Designing a minibinder against FosA

The target is the bacterial glutathione transferase FosA: MLPPVSVQRVLETCLYVDDLDQAEKFYSDLFGFELYGKQKERHVFFHCGEGMLLLFNARETQKANHGFPPHGATGPMHVAFEVDESLIPAWKERLNQKGISIEQEIIRPHGGHSIYFRDPSGNSIELATASLWKAQKKNLQLT

The starting binder has 88 residues: SKAKKRIEKILKKLRKLEKKYPDKMKVEYDPEYGTLEVGLKAPNGATITVIELLPGFSEKEQAELIFLTLKMVKKKLKEILEEEKKQQ

The site is the target's strand from E103 to R108, with the loop residues I102, P109, H110 and L140. The binder's third strand pairs with it through backbone hydrogen bonds, while its second helix lies against I107, H110 and L140. All structures and binding changes here are computed, not measured.

1. Binder E61, in the second helix, forms a salt bridge with target K138 and rests against L140. Is the E61L variant predicted to be a stronger binder than the starting design, or a weaker one? Much weaker, with no reliable bound structure. Leucine cannot pair with a lysine's charge, so the lost salt bridge may be responsible.

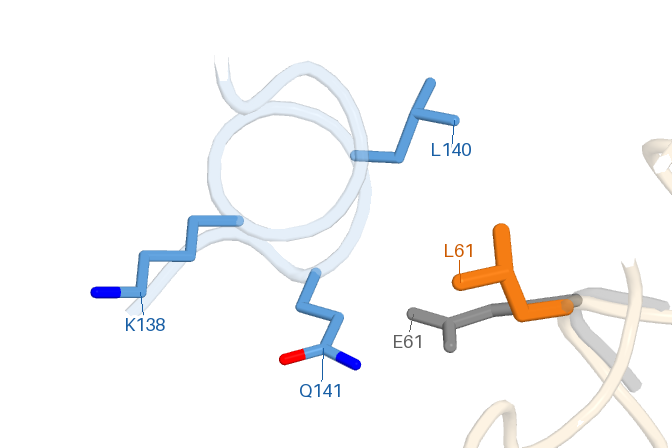
E61L near target K138, L140 and Q141, with the old side chain gray, the new one orange and target residues blue. Each close-up shows one of several predicted models, with close polar atoms joined by dashes; a bond that most other predictions lack is treated as absent in the text.

2. I48N replaces a strand residue lying against target E105, and E61Q removes the charge facing K138. Would you agree that this variant should bind better? No, it is predicted to bind far worse, and its placement is uncertain. Glutamine also gives up the salt bridge, but asparagine is a poor strand former, so either mutation could be at fault.

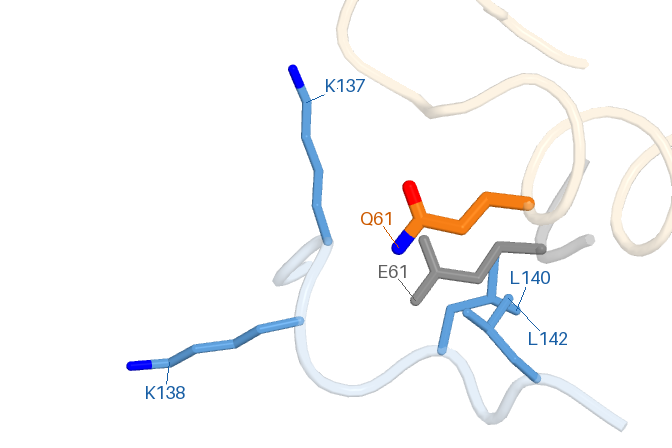
E61Q with target K137, K138, L140 and L142.

3. Binder I51, in the pairing strand, makes a backbone hydrogen bond with target I107. Does I51E tend to improve or spoil predicted binding? It improves it, and this variant becomes the running best. E51 keeps the backbone bond, packs against I106 and R108, and forms a salt bridge with R108, although binder E52 loses its packing on P109. Glutamate probably suits this spot because it offers both a carbon stem for packing and a charge for the arginine.

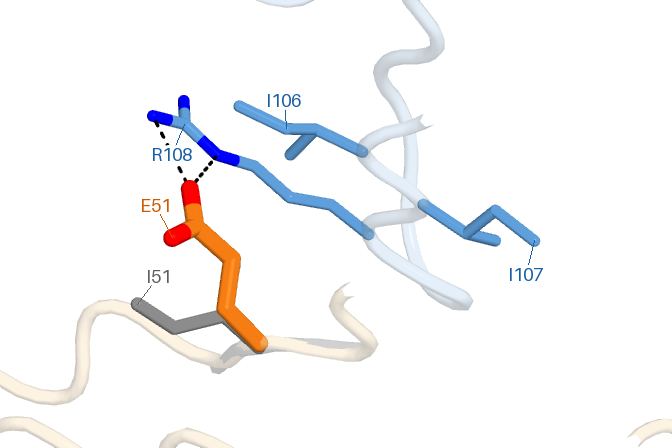
I51E with target I106, I107 and R108.

4. V50L enlarges a strand residue resting on target P109, while E51D shortens the one touching I106 and R108. Would you expect the pair to destabilise the complex? Yes, the predicted loss is large. D51 keeps the backbone bond and salt bridge but loses the packing, L50 only grazes I107 and P109, and binder K76 leaves I107. Charge pairing alone seems insufficient, though the two mutations cannot be separated.

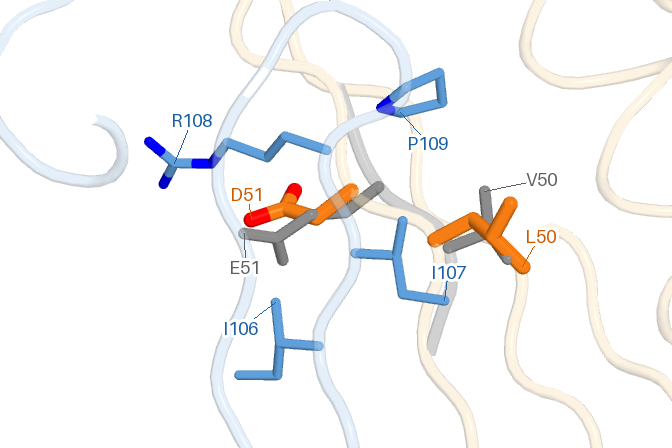
E51D and V50L with target I106, I107, R108 and P109.

5. Binder M72, in the second helix, lies against target I107. Is the M72E variant predicted to bind more tightly than the running best? No, about as tightly, so it is set aside. E72 touches both I107 and P109, suggesting that glutamate's carbon stem can stand in for methionine here.

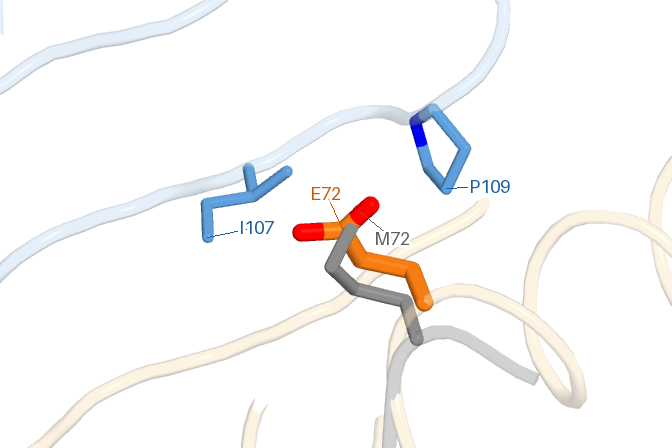
M72E with target I107 and P109.

6. L53Y changes the strand residue on target R108, E61P a helix residue on L140, and L65I another on H110 and L140. Is the modelled binder stronger or weaker? Weaker. Y53 hardly reaches R108, P61 only brushes T143, and I65 shifts to L142, which binder E64 no longer touches. Proline and isoleucine both suit a helix less well than the residues they replace, which may contribute.

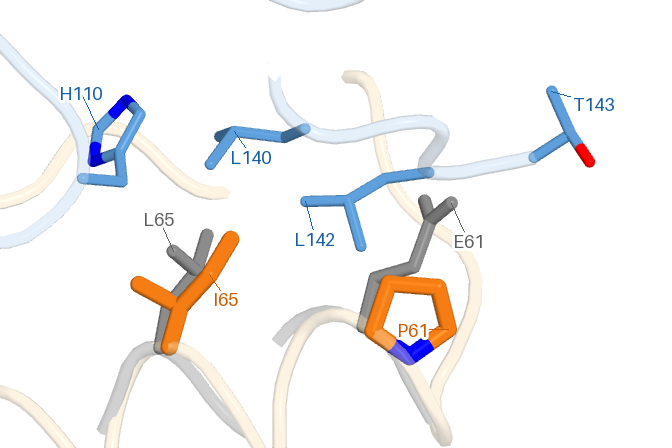
L65I and E61P with target H110, L140, L142 and T143.

7. E61Y and T69M alter helix residues that respectively rest on target L140 and brush P109. Is it fair to claim that this makes a better binder? No, the prediction is far worse and yields no trustworthy arrangement. The larger side chains may crowd the helix against the target, but there are no dependable contacts to confirm it.

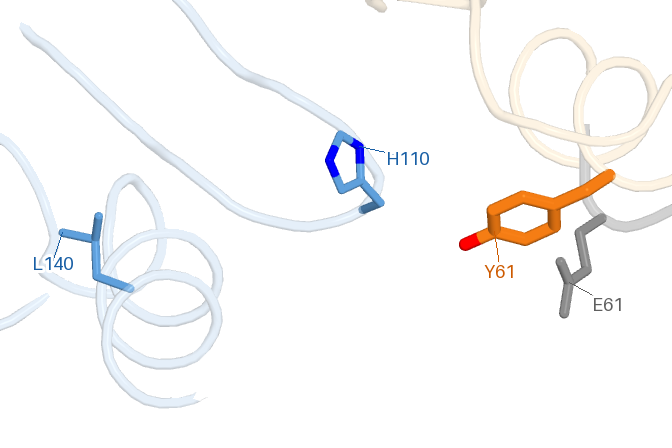
E61Y with target H110 and L140.

8. Binder E51 pairs with target R108, and its neighbour E52 hydrogen-bonds to H110. Do E51K and E52Y together help or harm predicted binding? They harm it greatly, leaving the binder without a settled position. Lysine would put a positive charge beside R108, a plausible cause, while tyrosine may disrupt the bond to H110.

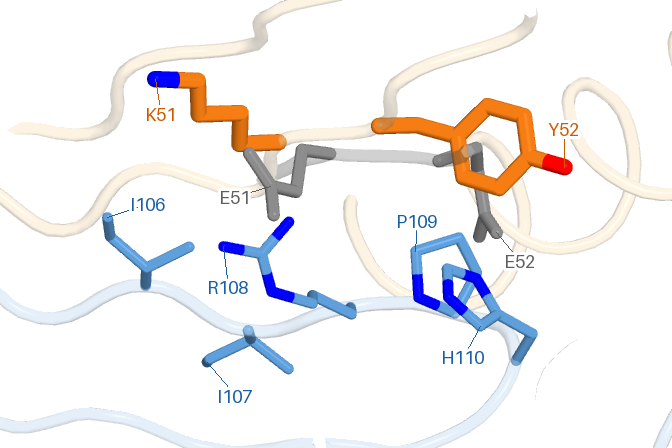
E51K and E52Y with target I106, I107, R108, P109 and H110.

9. E51P changes the strand residue bonded to target I107 and R108. In the helix, E64D shortens a residue on L142, and L68N replaces one grazing P109. Should these destabilise the complex? Yes, severely in the prediction, which finds no convincing pose. Proline has neither a backbone NH for strand pairing nor a charge for R108, making it the natural suspect among the three.

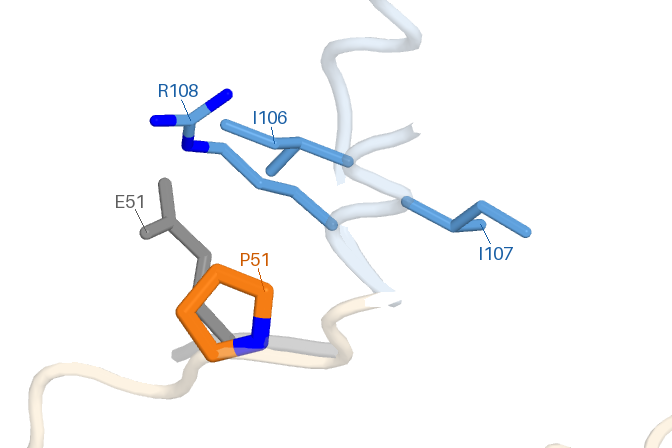
E51P with target I106, I107 and R108.

10. Binder T47 makes backbone bonds with target E103 and E105 and touches Q104, loop residue F57 rests on L140, and helix residue K76 touches I107 near the like charge of K92. Is the T47V, F57M, K76I variant predicted to bind more tightly? No, far less tightly, with no dependable complex. Losing threonine's hydroxyl or phenylalanine's ring could matter, but the cause is unresolved.

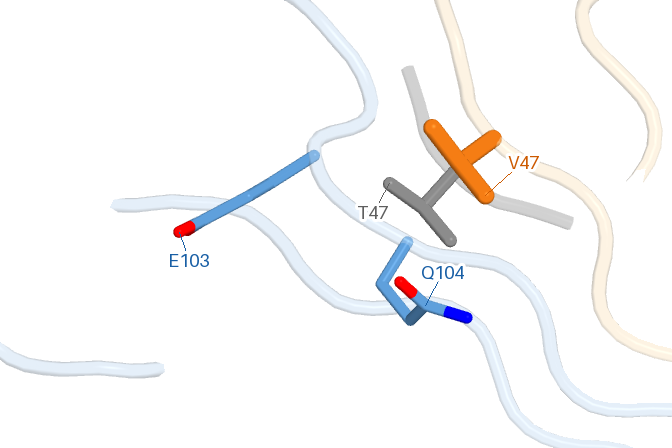
T47V with target E103 and Q104.

11. P55K changes a loop residue with no lasting target contact, while M72E and K76Q change the helix residues on target I107, the latter also near K92. Do these give a stronger or a weaker predicted binder? A stronger one, and all three mutations join the running best. E72 touches I107 and P109, Q76 stays on I107, and K55 makes no lasting contact. Binder E52 regains P109, while T49 loses a hydrogen bond to Q104. Since M72E alone changes little, relief of repulsion from K92 is an attractive explanation, though P55K or the combination could be responsible.

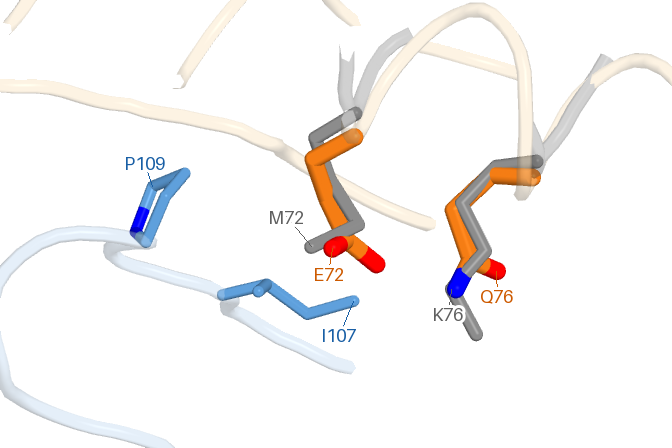
M72E and K76Q with target I107 and P109.

12. V50L and E51R change the strand residues on target P109 and R108, and L68N changes a helix residue skimming P109 and H110. Would you agree that binding should improve? No, it is predicted to be far worse, with no clear docking. Arginine facing R108 probably turns attraction into repulsion, although the other two mutations also appear in earlier, much weaker variants.

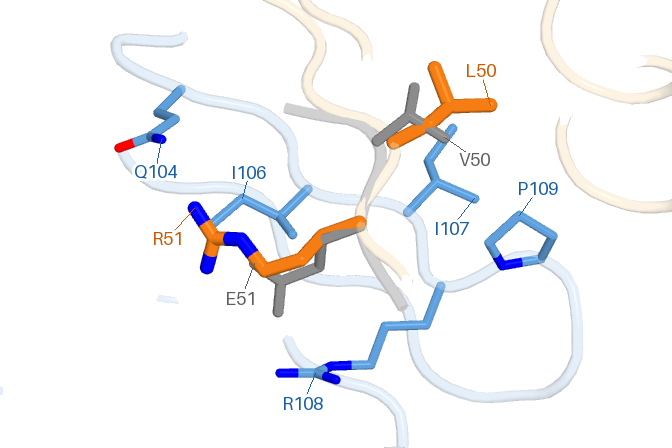
E51R and V50L with target Q104, I106, I107, R108 and P109.

13. Binder L53 rests on target R108, whereas Q87, at the helix end, has no regular target contact. Do L53Y and Q87L improve or spoil predicted binding? They spoil it. Y53 still packs against R108, L87 stays clear of the target, and binder T47 and T49 even gain contacts with Q104. The contacts do not explain the decline.

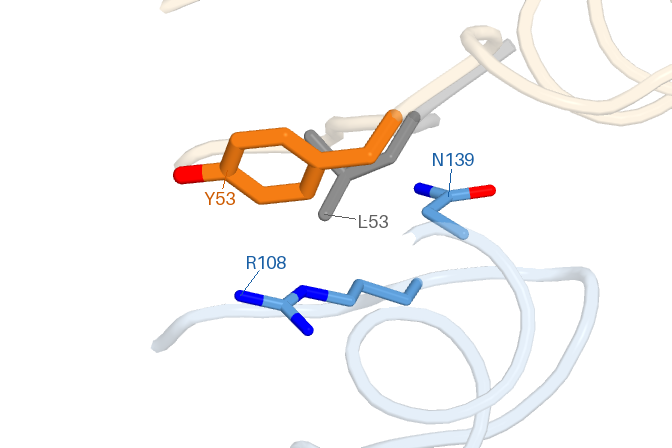
L53Y with target R108 and N139.

14. Binder A46 brushes target I102 and E103, T49 makes backbone bonds with E105 and I107, and E72 lies on I107 and P109. Would you expect A46W, T49Y and E72W to destabilise the complex? Yes, the predicted loss is large. W46 packs against I102 and E103, Y49 adds Q104, and W72 retains I107 and P109, but binder T47 loses its backbone bond to E103. The bulky rings may gain contact at the expense of strand pairing.

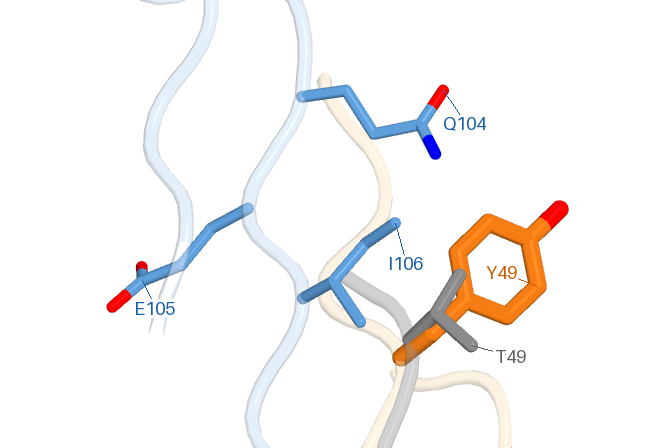
T49Y with target Q104, E105 and I106.

15. V50T, L53F and E72D replace the binder residues on target P109, on R108, and across I107 and P109, respectively. Should this variant bind more tightly? No, far less tightly in the model, which cannot place it reliably. Threonine and aspartate both offer less nonpolar surface to the I107 and P109 patch, which may account for part of the loss.

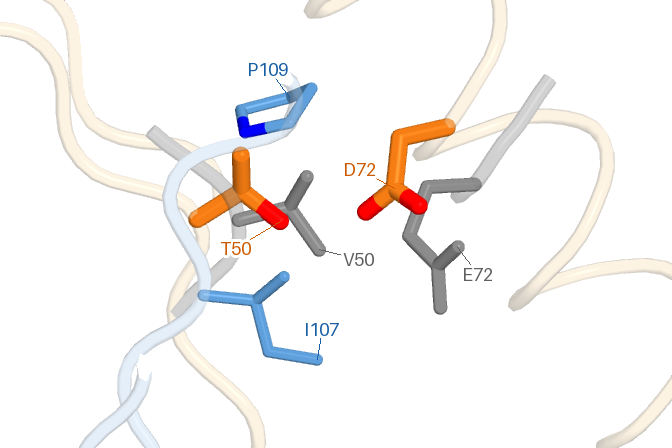
E72D and V50T with target I107 and P109.

16. Binder I48 lightly touches target E105 and I107, L68 skims P109 and H110, and T69 grazes P109. Is the I48M, L68K, T69V variant predicted to be stronger or weaker? Weaker. M48 remains a marginal contact, while K68 and V69 both settle against P109. Closer packing does not explain a loss, though lysine's charge may be unwelcome beside this nonpolar ring.

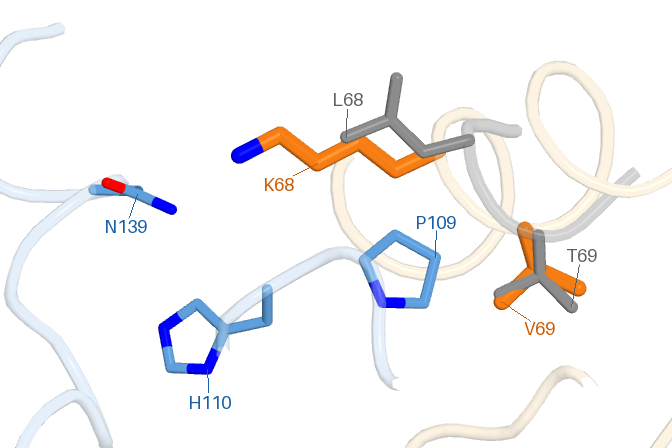
L68K and T69V with target P109, H110 and N139.

17. E52Q neutralises a strand residue lying on target P109 and H110, and L68W enlarges a helix residue that just reaches both. Can we call this a better binder? No, it is predicted to be worse. W68 packs against H110, but Q52 only brushes P109 and Q136. Binder L65 loses H110 and E51 loses I106, while T47 and T49 gain Q104. Tryptophan may be displacing its neighbours, or the charge at 52 may matter.

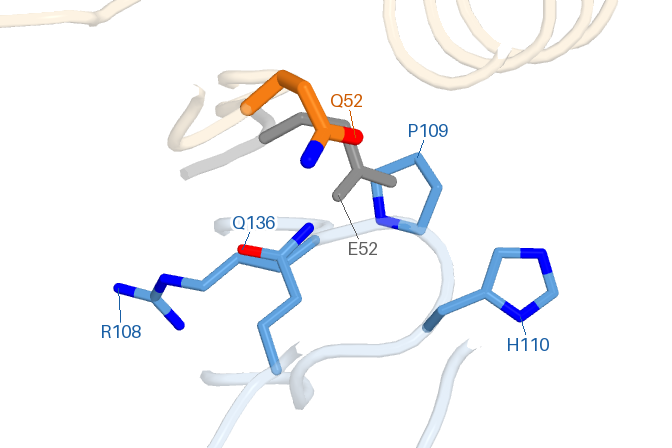
E52Q with target R108, P109, H110 and Q136.

18. Binder I48 sits just within reach of target E105 and I107, and E72 covers I107 and P109. Do I48F and E72I tend to improve or spoil predicted binding? They spoil it badly. F48 packs against E105 and I107, but I72 keeps only P109. Although binder T49 gains I106, E51 loses it, L53 leaves R108, and Q76 leaves I107. The ring may be wedging the strand and helix out of position.

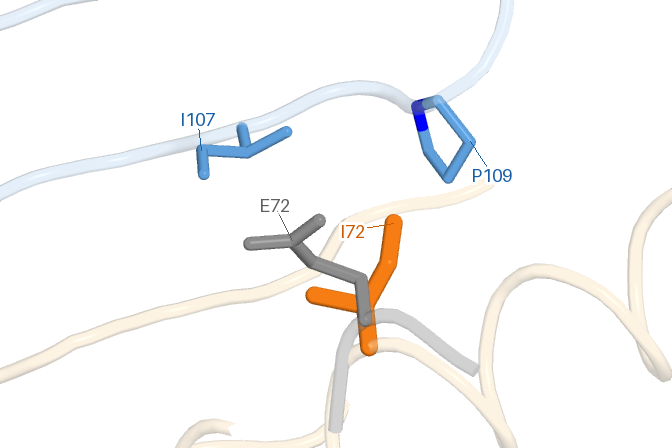
E72I with target I107 and P109.

19. Y33E changes a loop residue with no consistent target contact, and T69V a helix residue grazing target P109. Would you expect them to destabilise the complex? No, it is predicted to be more stable, and this variant becomes the running best. E33 makes no consistent contact and V69 still only grazes P109, but binder E52 now also packs against R108. The benefit may be indirect, and neither mutation can be credited alone.

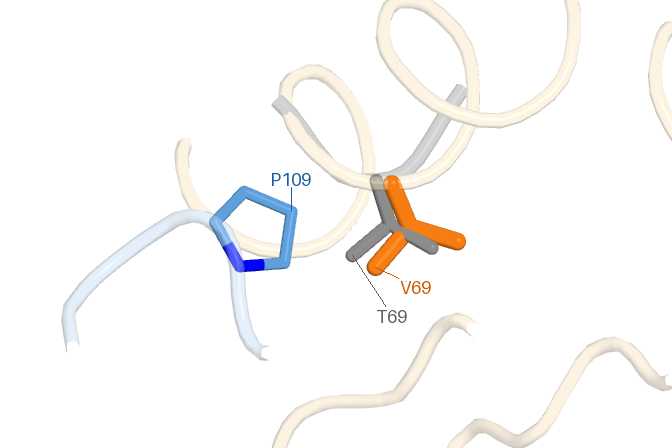
T69V with target P109.

The best design overall carries Y33E, I51E, P55K, T69V, M72E and K76Q. It has a confidently modelled interface and is predicted to bind far better than the starting design: SKAKKRIEKILKKLRKLEKKYPDKMKVEYDPEEGTLEVGLKAPNGATITVEELLKGFSEKEQAELIFLVLKEVKKQLKEILEEEKKQQ

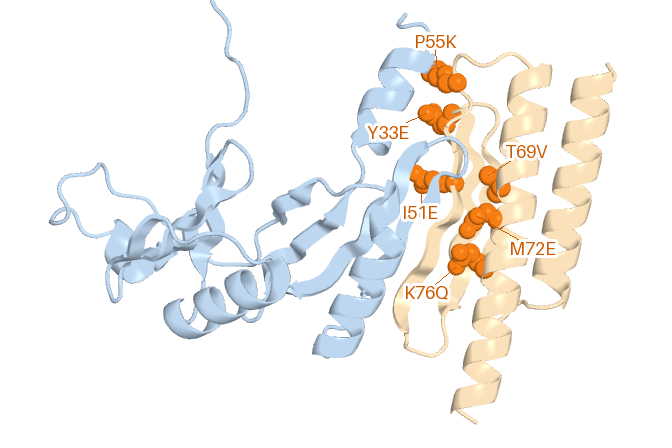
The final complex, with the target pale blue, the binder pale orange and side chains that differ from the start as orange spheres.

The predictions favor a binder whose T47, T49 and E51 pair their backbones with target E103, E105 and I107. The clearest side-chain preference is glutamate at 51, long enough to pack against I106 and charged to pair with R108. Beside it, the favored design has compact V50 on P109, E52 against R108 and P109 and hydrogen-bonded to the H110 backbone, and L53 on R108.

Beyond the strand, it places nonpolar F57 on target L140 and leucines 65 and 68 by H110. Position 72 accepts methionine or glutamate over I107, and neutral Q76 touches I107 without opposing K92's charge. Glutamate at 61 appears worth keeping, although it is not among the final design's main contacts.

The predictions disfavor leucine at 61 and, on evidence from combined mutations only, a positive charge, proline or shorter acid at 51 and new aromatic rings along the pairing strand. Extra packing appears to be a poor trade when it disturbs the strand pairing or the contacts around R108.